# Side-chain changes in a nanobody designed against ribosome-binding factor A

A phenylalanine on a β-strand was the most distinctive residue of the site examined on ribosome-binding factor A from the Parcubacteria group. All structures and outcomes described here were computed, and none came from a binding experiment.

Target sequence: MQFQRILRVNELLRKELSRIVLESVELPESVFVTIAQAVSSPDLQHAKIYVTIIPEERSQQALAVLSKNIFEIQQKLNKRLVMRPIPKIEFVMI

Starting nanobody: QVQLQESGGGLVQAGGSLRLSCAASGSITNPELMGWYRQAPGKQREFVAISDEVRTMYAGSVKGRFTISRDNAKNTVYLQMNSLEPEDTAVYYCNVLYGIVQYWGQGTQVTVSA

Predicted starting complex, target first:
Amino acid sequence: MQFQRILRVNELLRKELSRIVLESVELPESVFVTIAQAVSSPDLQHAKIYVTIIPEERSQQALAVLSKNIFEIQQKLNKRLVMRPIPKIEFVMI
Amino acid sequence: QVQLQESGGGLVQAGGSLRLSCAASGSITNPELMGWYRQAPGKQREFVAISDEVRTMYAGSVKGRFTISRDNAKNTVYLQMNSLEPEDTAVYYCNVLYGIVQYWGQGTQVTVSA
């Protein structure tokens, strides 16, 4: 039962963060960011958000933009989700 | 088991067109990304085109000449290649991101003669 909740939370994070990044983050031109998977801790306090970034030569630049905007992204996530707690996110390259 | 099968390569004169297909089999449903890369002899594999369900992106060298498209009913991605040039000669590889795993096809040869 708790395992099933974690899986549902992970999919919700992936879906909502995909929308937030697409709509709200100014990425460098000609960069394609995809949120592939979210993995929450068992206590739902933290989540790793696995991303791919194309092209590879711009991946560090785009990841830096995501990290610089992480507080704003987290705030938007918190406003979209009704659950509590909401995991604190970090972006991780695949 | 996931397999990718490319088809549609061949020999064409400069200025001609080809359409590549890549059918994904097995348990793939709605992959996160589908795309095409290419590799000429002695060169590194380079990005050509990618698509999710919302966006597309092309390498600068093919933009305006190549079009990527998807047929979800057939679980297939296409690359329409127009105005082909000799420098487009390469083995073209299908690439699919499903979950966090990337899958690659075996490649299809495209040769553009002057």

Residues were numbered sequentially along each chain, not by an antibody scheme. In the starting model that phenylalanine, target Phe32, was surrounded by binder Leu33 in CDR1 and Ile50, Asp52, Arg55 and Met57 in CDR2. Binder Phe47, Ile50 and Met57 covered target Ile54. In CDR3, Leu97 lay against target Thr52, and Ile100 against target Gln37 and Ile94. Each variant was made from, and compared with, the incumbent, the best binder design up to that point.

1. Ile28Leu with Glu32Gln, both in CDR1, was predicted to improve binding, and the variant became the incumbent. Neither residue at position 28 held a stable target contact. Glu32 had only grazed target Thr34 and Ala36, whereas Gln32 settled against Ala36, perhaps because a neutral amide is easier to place beside a methyl group than a charge is. In CDR2, Asp52 gained a hydrogen bond to target Thr34, Glu53 a salt bridge to target Arg14, and Val54 a contact with target Leu22. Binder Phe47 and Met57 lost contact with target Ile54 and Val31, respectively, and Arg55 lost its bond to the target Val33 backbone. Neither change was tested alone.

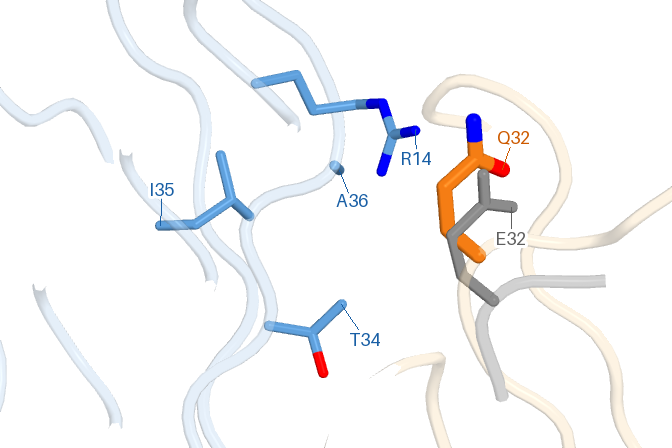
Glu32Gln, with the old side chain in gray, the new one in orange, and target Arg14, Thr34, Ile35 and Ala36 in blue. The close-ups each come from a single predicted structure, whose polar contacts are dashed; only those that persist from model to model count as bonds in the text.

2. Arg55Glu in CDR2 was predicted to impair binding severely. The arginine had rested on target Leu22 and Phe32 and hydrogen-bonded to the Val31 backbone, and without it the binder could not be placed reliably. Glutamate is shorter, oppositely charged and unable to donate a hydrogen bond, so it probably filled neither role.

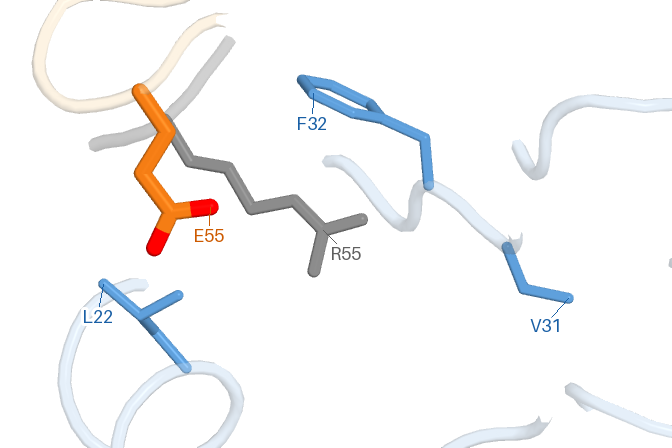
Arg55Glu, superimposed on the earlier design's pose, with target Leu22, Val31 and Phe32.

3. Pro31Ala in CDR1 and Gln102Lys in CDR3 together were predicted to improve binding, and both were carried forward. Gln102 had scarcely reached target Thr52, but the longer lysine formed a hydrogen bond to it. Position 31 had no lasting contact either way. The new bond offered a plausible explanation, although removing the proline may also have relaxed CDR1.

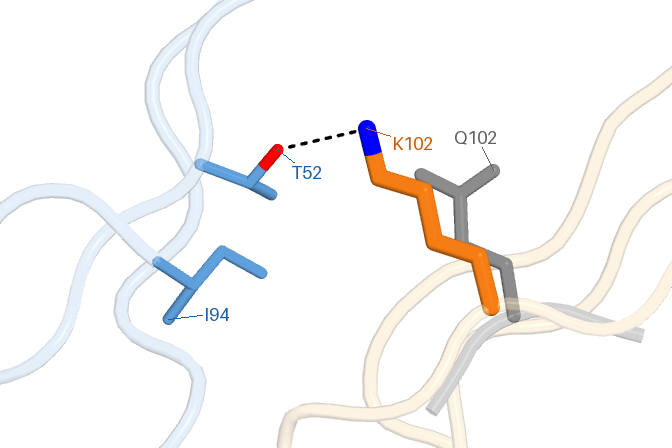
Gln102Lys with target Thr52 and Ile94.

4. Ser51Pro in CDR2 greatly impaired predicted binding. The serine had only brushed target Phe32, yet the variant yielded no dependable complex. Proline restricts the backbone and removes its amide hydrogen, which may have displaced the binder's neighboring Ile50 and Asp52.

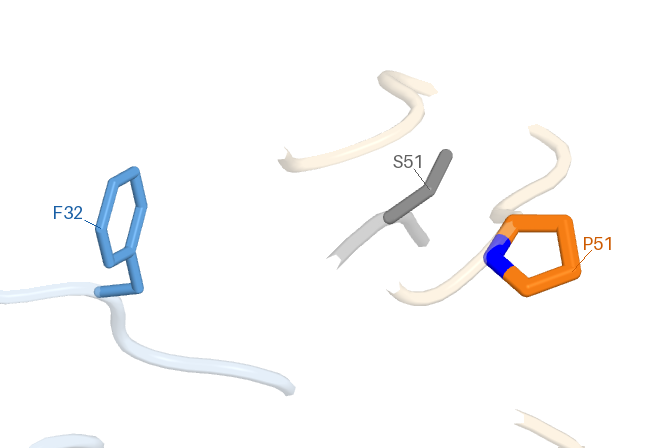
Ser51Pro beside target Phe32.

5. Val54Gly in CDR2, paired with Ile100Val in CDR3, was predicted to impair binding sharply. Val100 kept the isoleucine's contacts with target Gln37, Tyr50 and Ile94, but Gly54 lost the contact with target Leu22. Elsewhere, binder Gln32 left target Ala36, Met57 met target Ile54, and the Arg55 hydrogen bond moved from the backbone of target Val31 to that of Val33. Lost nonpolar contact and a looser CDR2 were possible causes, but the two changes were not separated.

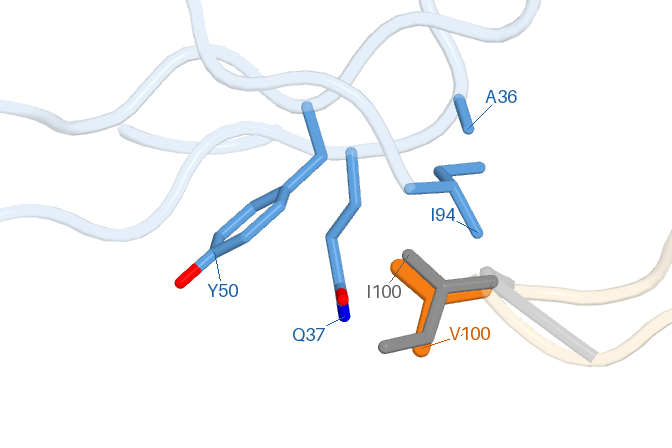
Ile100Val with target Ala36, Gln37, Tyr50 and Ile94.

6. Ile50Lys in CDR2 brought a large predicted impairment. Lysine still lay against target Phe32 and Ile54, while binder Lys102 lost its bond to target Thr52. The likely cost was a charged group between two hydrophobic side chains, where contact alone would not repay the loss of surrounding water.

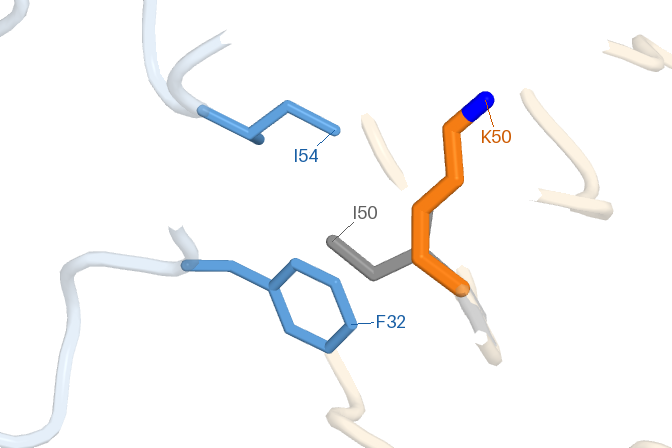
Ile50Lys with target Phe32 and Ile54.

7. Combining Leu33Met in CDR1 with Leu97Pro in CDR3 was predicted to impair binding greatly. The leucines had touched target Phe32 and Ile94, respectively, and the variant had no well-defined placement. Proline may have distorted the base of CDR3, though the more flexible methionine could also have contributed.

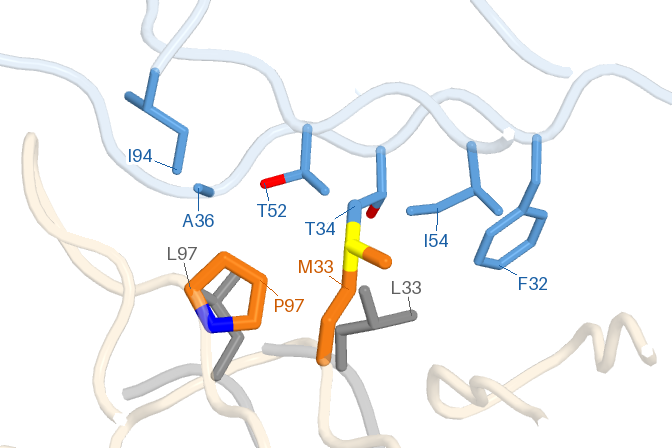
Leu33Met and Leu97Pro with target Phe32, Thr34, Ala36, Thr52, Ile54 and Ile94.

8. With Thr56Ser in CDR2 and Leu97Phe in CDR3, predicted binding was heavily impaired. Thr56 had made only glancing contact with target Phe32, whereas Leu97 had sat against target Ile94. A rigid ring might have fitted the leucine's space poorly, but no trustworthy complex emerged to show this.

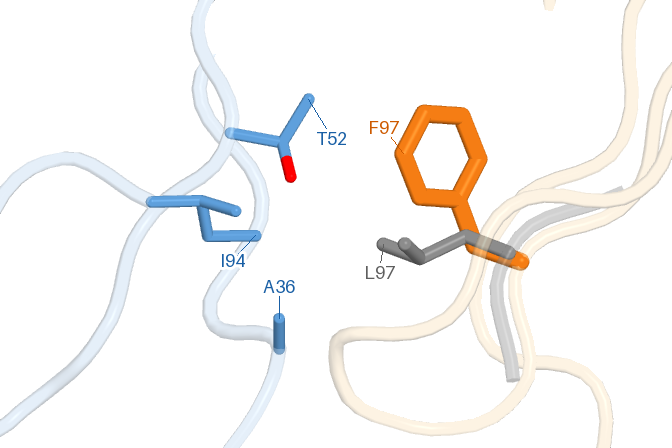
Leu97Phe with target Ala36, Thr52 and Ile94.

9. Asp52Arg in CDR2 with Leu97Thr in CDR3 was predicted to impair binding severely, leaving the binder's position uncertain. Asp52 had lain against target Phe32 and Thr34 and hydrogen-bonded to the latter, while Leu97 had met target Ile94. Either the charge reversal or the smaller, more polar threonine could have been responsible.

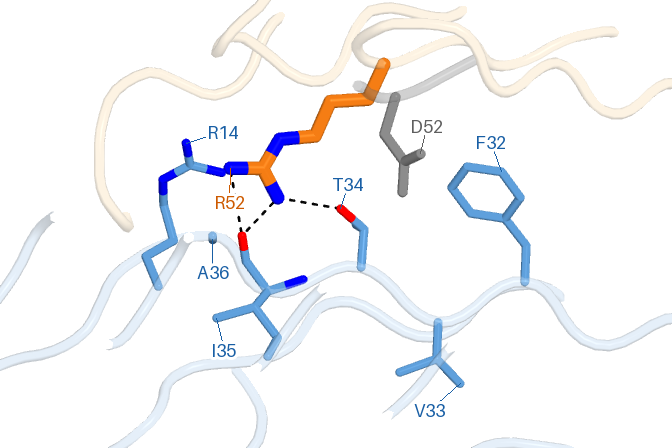
Asp52Arg with target Arg14, Phe32, Val33, Thr34, Ile35 and Ala36.

10. Asp52Arg alone also greatly impaired predicted binding, so this change did not need Leu97Thr to do harm. Again no reliable complex was obtained. A long, positive side chain probably could not occupy the place of the short aspartate beside target Phe32 and Thr34.

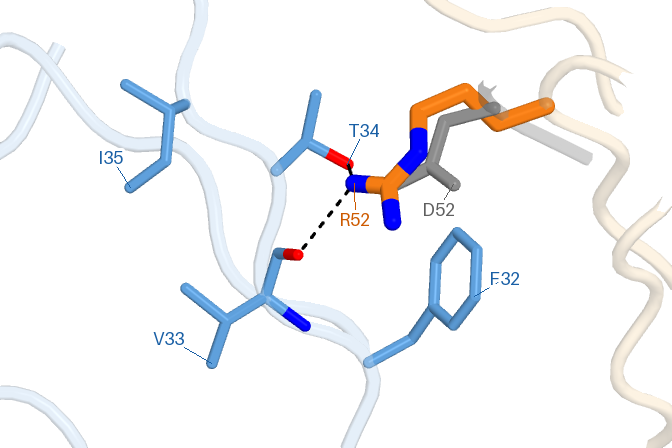
Asp52Arg with target Phe32, Val33, Thr34 and Ile35.

11. Ser51Tyr and Thr56Phe, both in CDR2, were predicted to impair binding. Position 51 lost its faint contact with target Phe32, and position 56 remained at the margin of that ring. The added aromatic bulk bought no new interaction, but the contacts did not explain the decline.

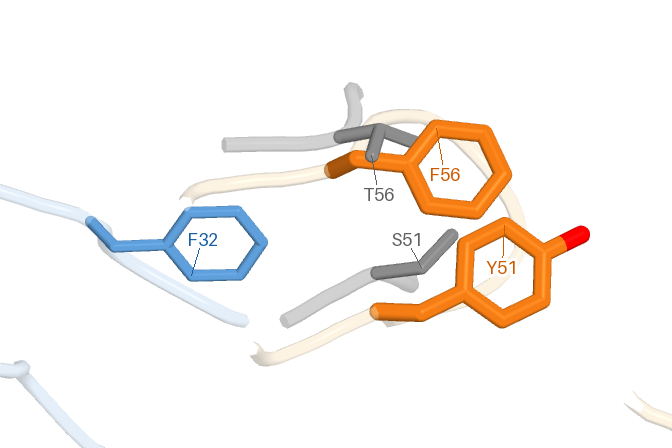
Ser51Tyr and Thr56Phe with target Phe32.

12. For Glu53Ala in CDR2 with Leu97Trp in CDR3, the prediction was a large impairment, with no settled binding orientation. Alanine removed the carboxylate that had paired with target Arg14, and tryptophan put a much larger group where leucine had met target Ile94. Either change, or both, may have mattered.

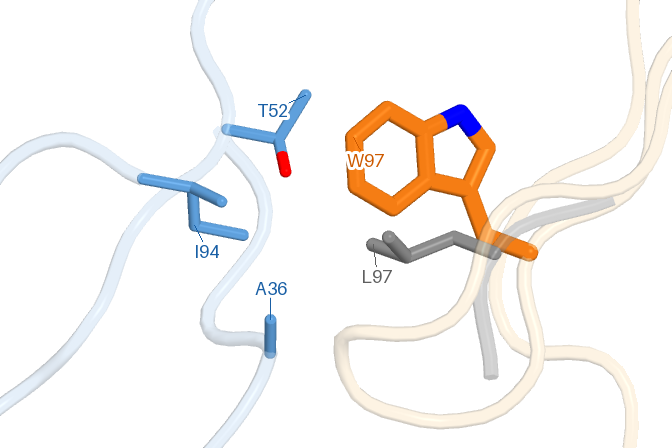
Leu97Trp with target Ala36, Thr52 and Ile94.

13. Gly99Asn in CDR3 was predicted to impair binding. Glycine had skimmed target Ala36, and asparagine found no stable partner. Binder Leu97 gained contact with target Thr52 while Ile100 lost target Tyr50, suggesting a shift in a loop whose shape had relied on glycine's backbone freedom.

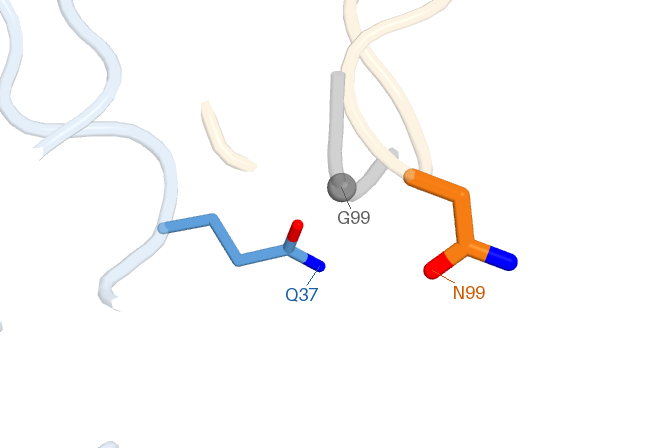
Gly99Asn with target Gln37.

14. Leu33Trp in CDR1 was predicted to improve binding and gave the new incumbent. Leucine had touched only target Phe32, whereas tryptophan spanned Phe32, Thr34, Thr52 and Ile54 and hydrogen-bonded to Thr52. Its broad ring and NH donor appeared to suit this mixture of hydrophobic and hydroxyl-bearing residues. Binder Gln32 exchanged its packing against target Ala36 for a hydrogen bond to that residue's backbone, Phe47 reached target Pro55, and Arg55 bonded to the target Val33 backbone. Binder Asp52 gave up its interactions with target Thr34.

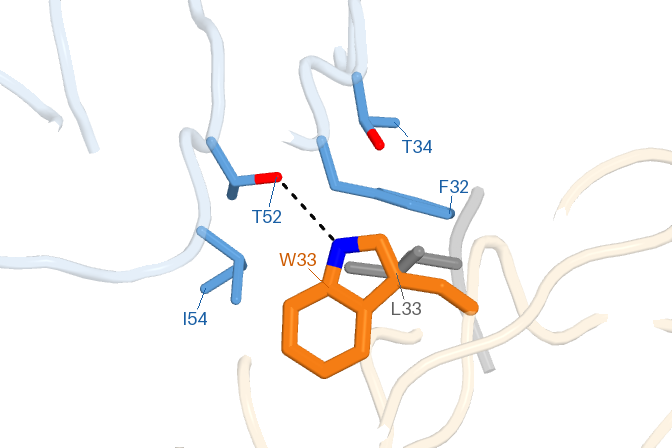
Leu33Trp with target Phe32, Thr34, Thr52 and Ile54.

15. Ile50Glu in CDR2 with Leu97Phe in CDR3 sharply impaired predicted binding, and no credible complex resulted. Ile50 had covered target Phe32 and Ile54, and Leu97 had by then come to rest on target Thr52. As with lysine, a charge at position 50 was probably unfavorable, although Leu97Phe had also appeared in an earlier impaired variant.

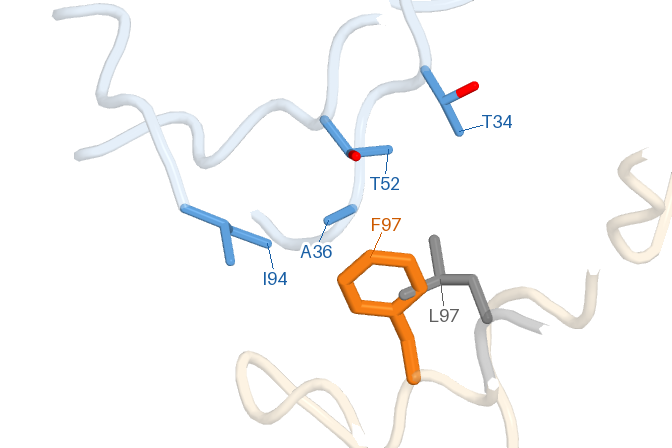
Leu97Phe with target Thr34, Ala36, Thr52 and Ile94.

16. Asp52Trp and Arg55Leu, both in CDR2, were predicted to impair binding severely. Both original residues had flanked target Phe32, with Arg55 also bonded to the target Val33 backbone, and the variant could not be positioned with confidence. Tryptophan may have crowded position 52, and leucine's side chain could not supply the hydrogen bond.

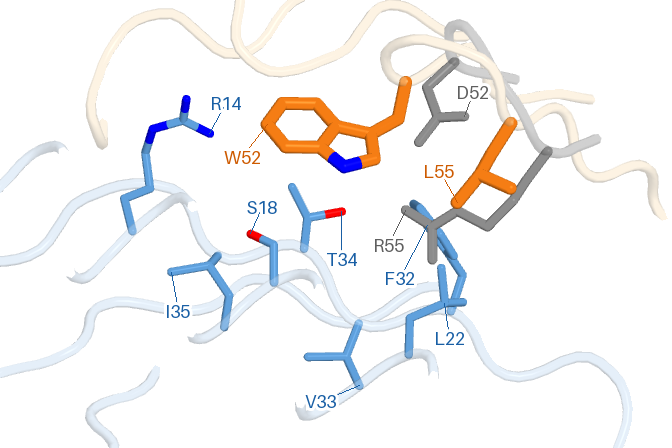
Asp52Trp and Arg55Leu with target Arg14, Ser18, Leu22, Phe32, Val33, Thr34 and Ile35.

The best design overall was variant 14, which carried Ile28Leu, Pro31Ala, Glu32Gln, Leu33Trp and Gln102Lys. Its predicted binding was greatly improved over the start, and its interface was modelled with confidence.

Final nanobody: QVQLQESGGGLVQAGGSLRLSCAASGSLTNAQWMGWYRQAPGKQREFVAISDEVRTMYAGSVKGRFTISRDNAKNTVYLQMNSLEPEDTAVYYCNVLYGIVKYWGQGTQVTVSA

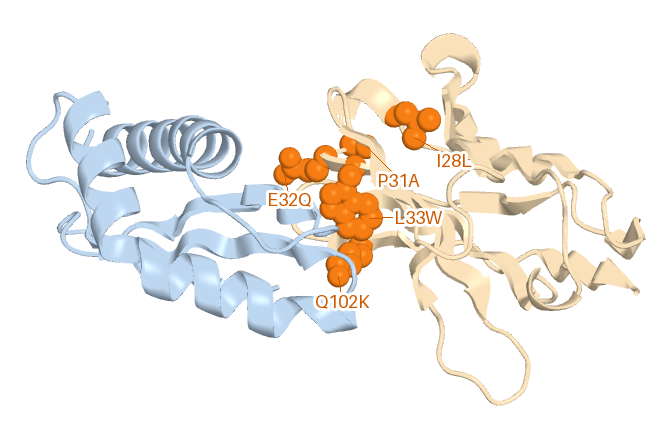
The final complex, with the target in pale blue, the binder in pale orange, and side chains that differ from the start as orange spheres.

The predictions favored a binder that enclosed target Phe32 and Ile54, using Trp33, Ile50 and Met57 against both and framework Phe47 against Ile54 and Pro55. They preferred a broad aromatic donor at binder position 33, an uncharged aliphatic residue at 50, a compact aspartate at 52, and an arginine at 55 able to reach the target backbone. Around this core, neutral Gln32 bonded to the target Ala36 backbone and framework Tyr37 to target Glu56. Aliphatic Leu97 covered target Thr52, and Ile100 covered target Ala36, Gln37 and Ile94.

The predictions disfavored charge at binder position 50, bulk at 52, charge reversal at 55, proline at 51 and asparagine in place of Gly99. They also supported keeping Leu97, with the caution that every replacement there came with a second change.